# Shaping a nanobody against trehalose-phosphate synthase

The starting design was a 125-residue nanobody modelled on an actinomycete alpha,alpha-trehalose-phosphate synthase (ADP-forming), possibly a single domain of it.

Target sequence: MQLSADDVAEYYEGFSNATLWPLYHDVIVKPLYDREWWERYVDVNRRFAEAAARAAGHGGTVWVQDYQLQLVPKMLRTMRPDLTIGFFLHIPFPPVELFMQLPWRTEIIQGLLGADLVGFHLPGGLKTS

Starting design: QVQLVESGGGSVQAGGSLRLSCAASGQTSSLSTMGWFRQAPGKEREGVAALGIPPGKTYYADSVKGRFTVSLDNAKNTVYLQMNSLKPEDTALYYCAASPIIVDPGDDFSGMFYWGQGTQVTVSA

Modelled complex:
Amino acid sequence: MQLSADDVAEYYEGFSNATLWPLYHDVIVKPLYDREWWERYVDVNRRFAEAAARAAGHGGTVWVQDYQLQLVPKMLRTMRPDLTIGFFLHIPFPPVELFMQLPWRTEIIQGLLGADLVGFHLPGGLKTS
Amino acid sequence: QVQLVESGGGSVQAGGSLRLSCAASGQTSSLSTMGWFRQAPGKEREGVAALGIPPGKTYYADSVKGRFTVSLDNAKNTVYLQMNSLKPEDTALYYCAASPIIVDPGDDFSGMFYWGQGTQVTVSA
């Protein structure tokens, strides 16, 4: 599956890099919130979930990585209840106070809860989440 | 953002060998699979070979099994395609591709997220 120019602008540069990246990294840069970017994020995640559903063998395992695909586990669970689904986040999950700023926080949590296992990156011994 | 840059393409006579390289840069820690695709003139792009990251499982199109080997140098974030016993039918533009998703078992040629610009391989009769 190849991403369109609008997917790159809205999904990658917009929601992923202008909203989620600043929010998850606890940086001073203010996250930008745009409904059209969110809607593109949903659409791209759905297209990846559909591709994974077609590719996975019966009763197979699917590993999904990183903050760009956090809706895929639930979408894939709905399409293929037979799969074992893992998700790994390569950046720390934000503290609750920061995460609560995201308008679509419920959808993100519900997305991740579709997985059987969710793993997180912990940067050294300096952080707990 | 991940950028993929292919190299190693060229011309070779049938029966010869070539080794393609694909260097990945950017947020490469999020990649679960990398692979090679090809597109001959007038044909649709097809998967050639792929591997999971970390290394363990490899996948090959039937037309290249036993002749092509995909491998990864994790320290260099570089995937290779060793192409032996080349045939004129292998002539194509070869693309590197990568994805944050891997399935097992299944078809790992689906759902590629990042793409290189391609490197030409030409095999003379």
């Amino acid at each position: 599956m190849q991403l369109s120019a609008d997917d790159v602008a809205e999904y990658y540069e917009g929601f992923s890099n202008a909203t989620l990246w600043p929010l998850y990294h606890d940086v001073i840069v203010k996250p930008l919130y745009d409904r059209e970017w969110w809607e593109r994020y949903v659409d791209v995640n759905r297209r990846f979930a559909e591709a994974a559903a077609r590719a996975a063998g019966h009763g197979g395992t699917v590993w999904v990585q990183d903050y760009q695909l956090q809706l895929v586990p639930k979408m894939l669970r709905t399409m293929r209840p037979d799969l074992t689904i893992g998700f790994f986040l390569h950046i720390p999950f934000p503290p609750v106070e920061l995460f609560m700023q995201l308008p679509w926080r419920t959808e993100i949590i519900q997305g991740l809860l579709g997985a059987d296992l969710v793993g997180f990156h912990l940067p050294g011994g300096l952080k707990t989440s | 953002q991940v950028q993929l840059v292919e190299s190693g393409g060229g011309s070779v006579q049938a029966g010869g060998s070539l080794r393609l390289s694909c260097a990945a840069s950017g947020q490469t820690s999020s990649l679960s699979t990398m692979g090679w695709f090809r597109q001959a003139p007038g044909k649709e792009r097809e998967g050639v070979a792929a591997l999971g990251i970390p290394p363990g499982k490899t996948y090959y199109a039937d037309s290249v099994k036993g002749r092509f080997t995909v491998s990864l140098d994790n320290a260099k974030n570089t995937v290779y395609l060793q192409m032996n016993s080349l045939k004129p039918e292998d002539t194509a533009l070869y693309y590197c591709a990568a994805s944050p998703i891997i399935v097992d078992p299944g078809d790992d040629f689906s759902g590629m997220f990042y793409w290189g610009q391609g490197t030409q391989v030409t095999v003379s009769a």

Numbering runs sequentially along each chain, without an antibody scheme. The binder's CDR3 lay along a target strand, with Pro100, Ile102 and Asp104 making backbone hydrogen bonds to target Gln65, Trp63 and Thr61. Binder Ile101 and Val103 rested on nonpolar side chains, while CDR1 reached target Gln65, Asp66 and His90.

All structures and binding effects here are computed estimates, plausible but unmeasured. Each design was built on, and compared with, the best so far, called the baseline.

## CDR3 and the target helix

The first design carried F113A. Binder Phe113 had rested against target Leu3, Tyr11 and Phe48. The variant was predicted to associate less readily than the baseline. No reliable pose emerged, but removing the ring probably cost hydrophobic contact.

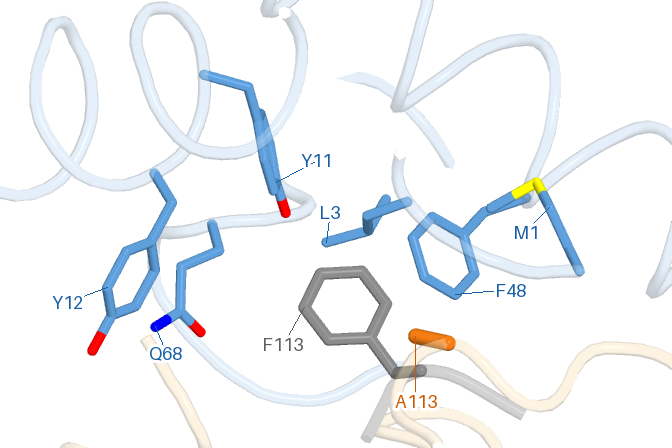
F113A near target Leu3, Tyr11 and Phe48, with the old side chain gray, the new one orange and target residues blue. In every panel, a dashed line is a polar contact in that particular model; some don't hold up in repeat predictions, and the text doesn't count them.

F113N put a polar amide in place of the same ring. Its predicted association was strongly disfavored relative to the baseline. The binder could not be placed with confidence; plausibly, an amide gained too little among these hydrophobic neighbors to repay shedding its water.

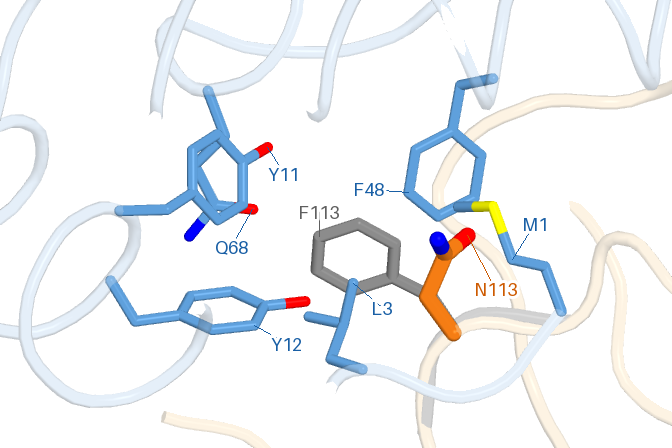
F113N overlaid on the baseline pose, near target Leu3, Tyr11 and Phe48.

G111R added a long, charged side chain where binder Gly111 had grazed target Phe48 and Ala51. The modelled interface became weaker. The pose was uncertain, though arginine may have been a poor match for this nonpolar face of the helix.

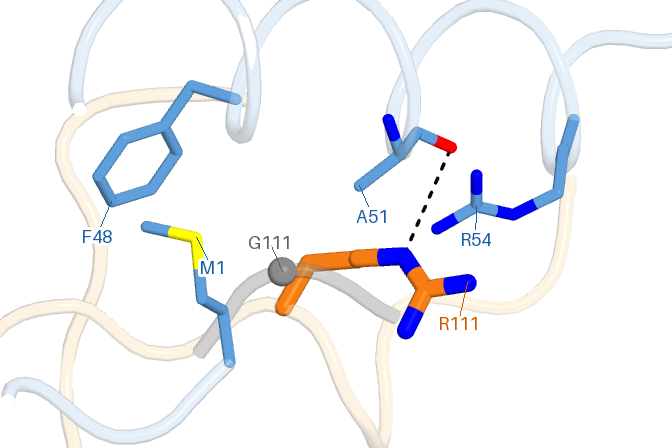
G111R beside target Phe48, Ala51 and Arg54.

S32N+P105S+S110Y changed both contacting loops. Binder Ser32 had hydrogen-bonded to target Gln65, Pro105 had shared a backbone bond with target Gly57, and Ser110 had brushed target Ala51 and Ala55. Predicted binding declined sharply. No dependable pose resulted, and the loss could not be assigned to any one substitution.

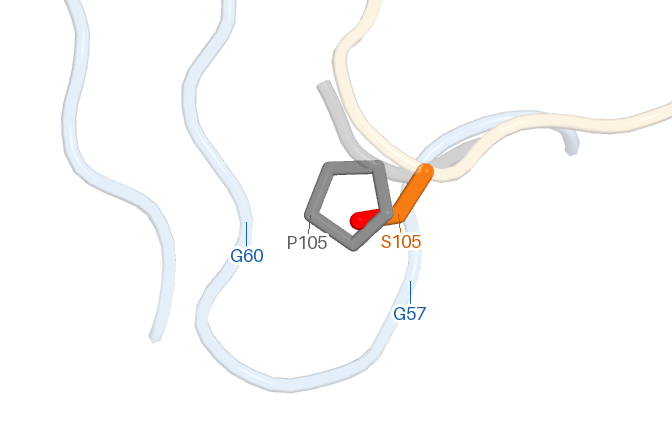
P105S beside target Gly57 and Gly60.

D107M replaced binder Asp107, which lay against target Ala55 and bonded to its backbone. Expected binding was much lower. The geometry was unresolved, but aspartate often stabilizes turns, and methionine may have supported this loop less well.

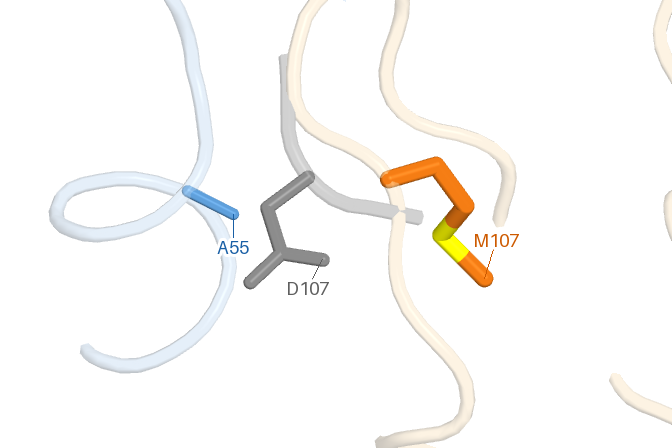
D107M beside target Ala55.

F113W enlarged the binder ring that met target Leu3, Tyr11 and Phe48. This variant was predicted to associate far less readily. It had no trustworthy pose, and the indole may have been too bulky. The starting design remained the baseline.

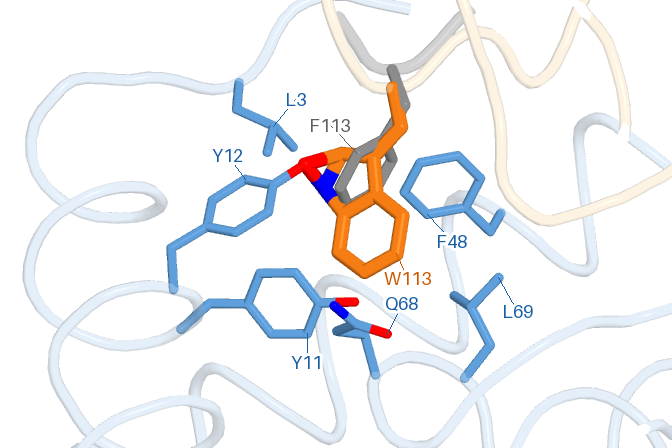
F113W among target Leu3, Tyr11 and Phe48.

## The paired strand and surrounding loops

G52F+I102T+F113A combined changes in CDR2 and CDR3. Binder Gly52 had no lasting target contact, Ile102 had met target Trp63 through both packing and a backbone bond, and Phe113 still lay against target Leu3, Tyr11 and Phe48. Predicted association was favored, and this design became the baseline.

Binder Phe52 made no regular contact, Thr102 kept only the backbone bond, and Ala113 touched only target Phe48. Binder Pro100 also settled against Phe48, while Ser32 lost its hydrogen bond to target Gln65. Since F113A alone had been unfavorable, one or both companions apparently offset or altered its effect, in a way the contacts did not explain.

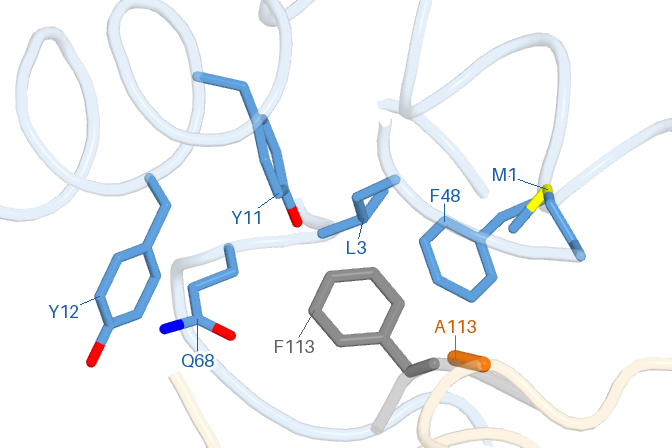
F113A with target Leu3, Tyr11 and Phe48.

D108N removed the charge from binder Asp108, which had no persistent partner on the target. The modelled interface became stronger, and the substitution was carried forward. Asn108 had no such partner either, so any explanation, such as altered loop shape or overall charge, was speculative.

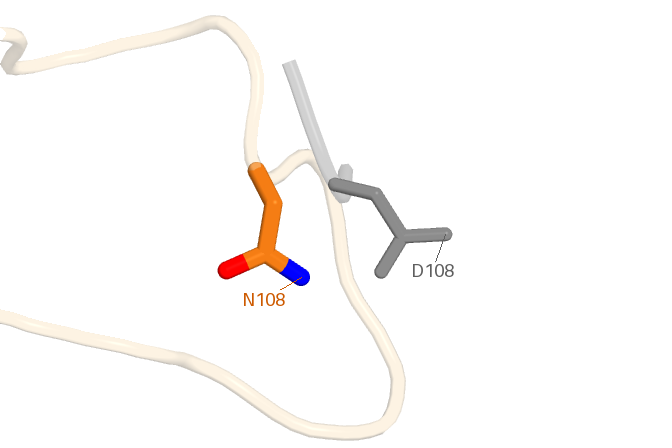
D108N, with no target residue near enough to draw.

S32R lengthened binder Ser32, which now simply rested against target Gln65. When it entered the baseline, predicted binding declined steeply. No convincing pose was found; arginine probably needed more room than this site beside the strand offered.

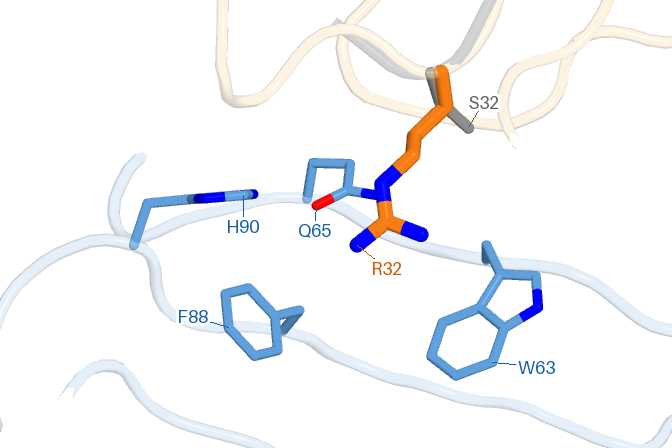
S32R overlaid on the baseline pose, near target Trp63, Gln65 and His90.

## Along the CDR3 contact surface

D107M was tried again on the current baseline, where binder Asp107 still touched and bonded to target Ala55. Computed binding was lower. Met107 only skimmed Ala55, without the backbone bond, although binder Asn108 moved against Ala55 and Ser110 gained a backbone bond to target Met1. This rearrangement suggested that aspartate helped position the loop: a side chain can matter even where the bond belongs to the backbone.

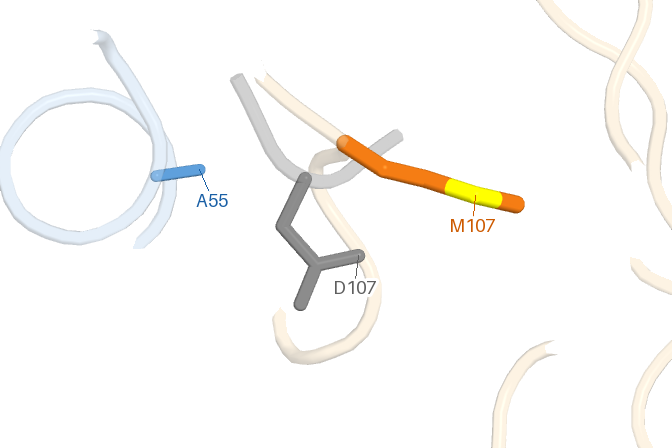
D107M next to target Ala55.

D104A+G111P+A113L altered binder Asp104, backbone-bonded to target Thr61; Gly111, loosely touching target Met1, Phe48 and Ala51; and Ala113, against target Phe48. The variant was predicted to associate less readily.

Binder Ala104 and Leu113 preserved the earlier contacts, and Pro111 only brushed the helix. Binder Pro100 shifted its packing from target Phe48 to Gln65, Ser30 reached target His90, and Tyr114 hydrogen-bonded to target Gln68. Proline may have strained the loop despite these added contacts, but its effect was not isolated.

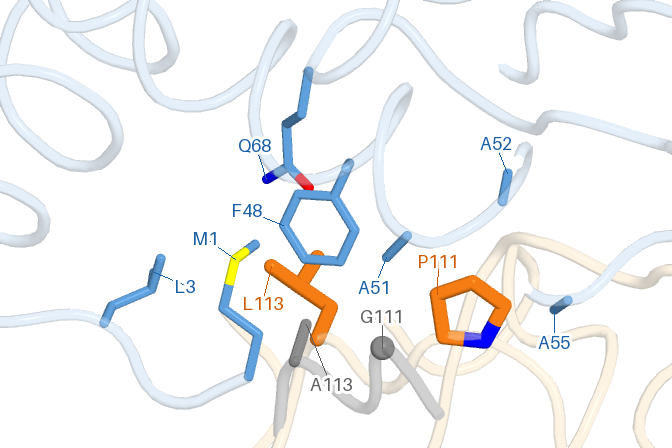
G111P+A113L near target Phe48, Ala51, Ala52 and Ala55.

I101F introduced a ring where binder Ile101 nestled among target Phe48, Val64 and Leu69. Predicted association was strongly disfavored. Phe101 lay against target Ala51 and Ala52 instead, suggesting that a rigid ring could not fit the recess between helix and strand.

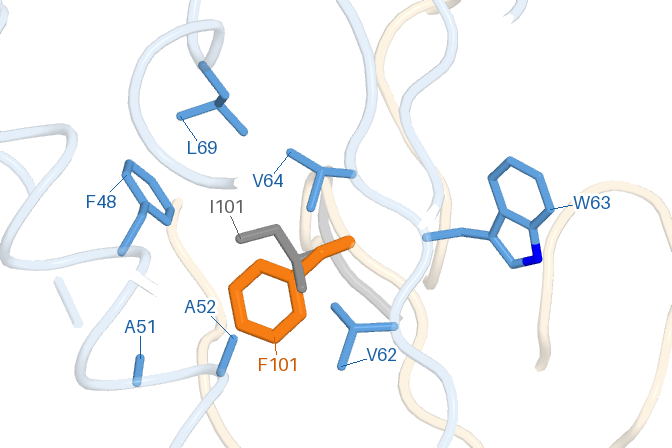
I101F among target Phe48, Ala51, Ala52, Val64 and Leu69.

D104E+G106L+Y114E changed binder Asp104, paired with target Thr61; Gly106, lightly touching target Ala55, Ala56 and Gly57; and Tyr114, just reaching target Tyr12 and Gln68. The modelled interface became much weaker.

Binder Glu104 kept its backbone bond and added packing against Thr61, but Leu106 had no stable contact and Glu114 merely grazed target Met1 and Gln2. Binder Pro105 lost its bond to target Gly57, and Asp107 lost its hold on target Ala55. These losses flanked position 106, hinting that the turn needed glycine's flexibility, though the other substitutions could have contributed.

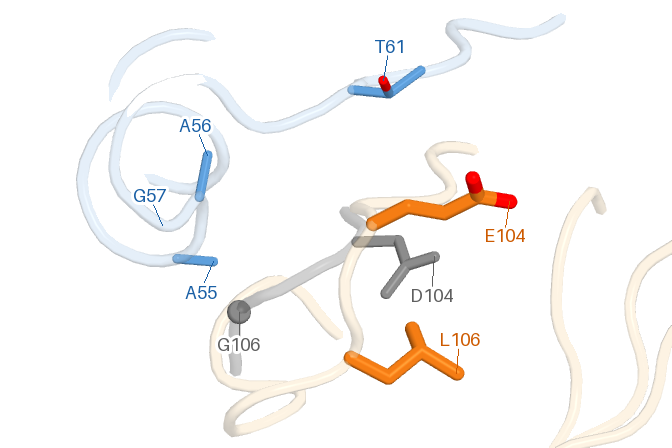
D104E+G106L near target Ala55, Gly57 and Thr61.

## The CDR1 edge and the hydrophobic face

S29T+S30R+Y114F replaced binder Ser29, linked to target His90 by a backbone hydrogen bond; Ser30, against target Asp66; and Tyr114, lightly touching target Tyr12 and Gln68. Predicted binding declined greatly. Binder Arg30 formed a salt bridge with Asp66 and reached target Tyr67, but Thr29 lost the hydrogen bond and Phe114 found no regular partner. A new salt bridge, often worth little near solvent, apparently could not offset the other changes.

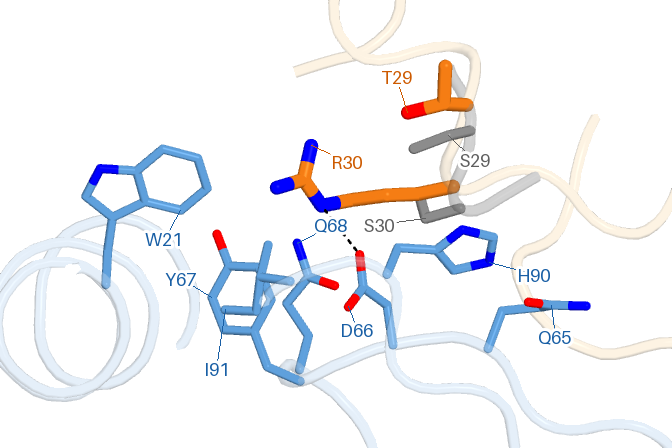
S29T+S30R near target Asp66, Tyr67 and His90.

G111I added a branched hydrocarbon where binder Gly111 skimmed target Met1, Phe48 and Ala51. Expected binding was higher, and this design became the baseline. Ile111 sat against Ala51, while binder Asp107 lost its packing on target Ala55 but kept the backbone bond. Isoleucine probably covered the nonpolar helix surface without arginine's charge or proline's backbone restriction.

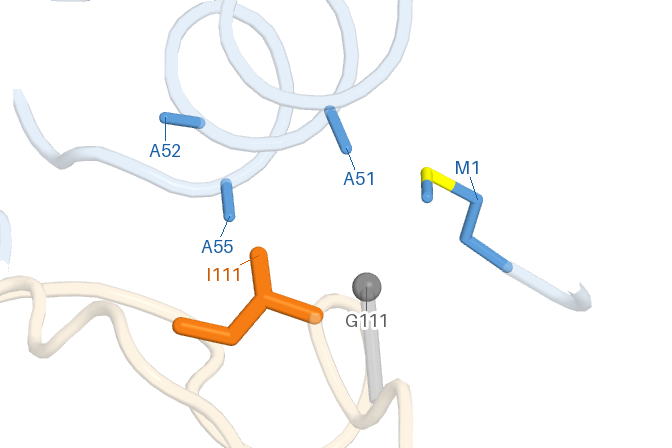
G111I beside target Met1, Ala51, Ala52 and Ala55.

S32K replaced binder Ser32, which in this baseline both touched and hydrogen-bonded to target Gln65. The variant was predicted to associate less readily. Lys32 kept the contact without the bond, and binder Ile101 lost contact with target Ala52. As with arginine, a long cation seemed a poor substitute for a small hydroxyl.

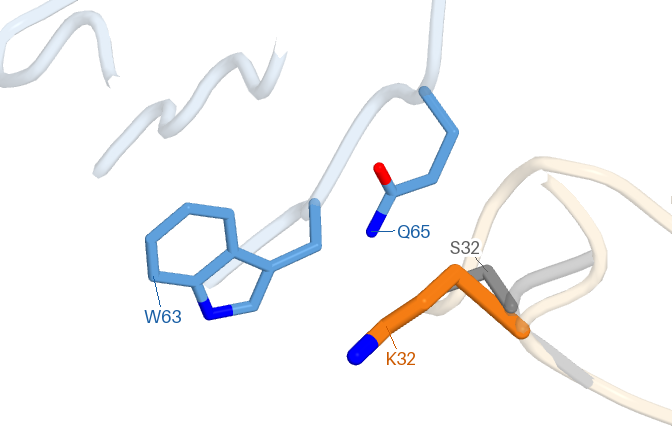
S32K beside target Trp63 and Gln65.

S30M lengthened binder Ser30, which leaned on target Asp66. Predicted association was on par with the baseline, so serine stayed. Met30 touched the same residue, suggesting that this position had spare room but offered the longer chain little.

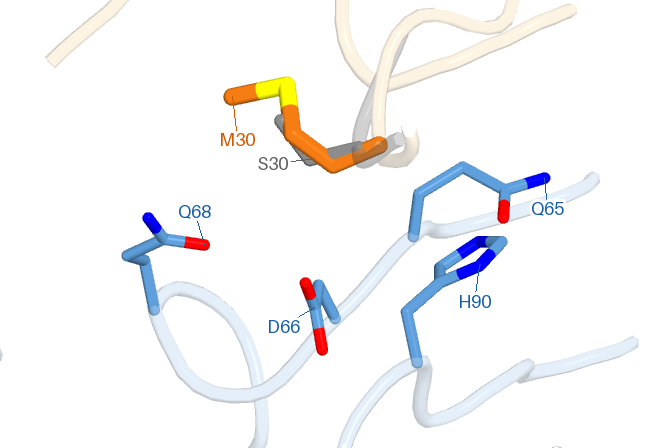
S30M near target Gln65, Asp66 and His90.

I101M put an unbranched chain where binder Ile101 now met target Phe48, Ala52 and Leu69. The modelled interface became neither appreciably stronger nor weaker, and isoleucine was retained. Met101 kept Phe48 and Ala52 and exchanged target Leu69 for Val64. Its flexibility presumably let it fit where phenylalanine had not.

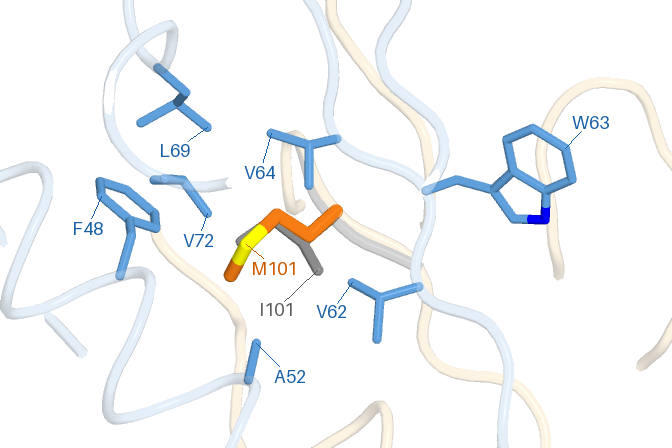
I101M among target Phe48, Ala52, Val64 and Leu69.

## The whole interface

The best design carried G52F+I102T+D108N+G111I+F113A and was predicted to bind far better than the start, with a confidently modelled interface.

Final design: QVQLVESGGGSVQAGGSLRLSCAASGQTSSLSTMGWFRQAPGKEREGVAALFIPPGKTYYADSVKGRFTVSLDNAKNTVYLQMNSLKPEDTALYYCAASPITVDPGDNFSIMAYWGQGTQVTVSA

Alongside the strand pairing, binder Gln27 hydrogen-bonded to target Tyr12, Tyr67 and Gln68. Backbone bonds also joined binder Gln1 to target Tyr12 and binder Met112 to target Met1.

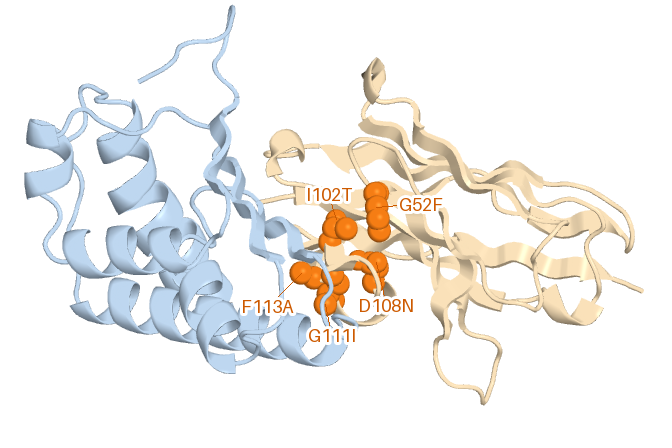
The final complex, with the target pale blue, the binder pale orange and side chains differing from the start as orange spheres.

The predictions favored a CDR3 whose backbone paired with the target strand through binder positions 100, 102 and 104, and held target Gly57 and Ala55 through Pro105 and Asp107. Nonpolar binder side chains of moderate size suited the adjoining surface: isoleucine or methionine at 101, valine at 103 and isoleucine at 111. In CDR1, they favored keeping Ser32 and possibly Ser29, while position 30 accepted methionine. Asparagine was preferred to aspartate at 108, and Ala113 was favorable only in designs that also carried Phe52 and Thr102.

The binder changes to avoid, by these predictions, were phenylalanine at 101, long cations at 32 or 111, methionine at 107 and, at least in the starting design, replacing Phe113 alone. More tentatively, they favored leaving Gly106 in place to preserve the turn and its backbone bonds.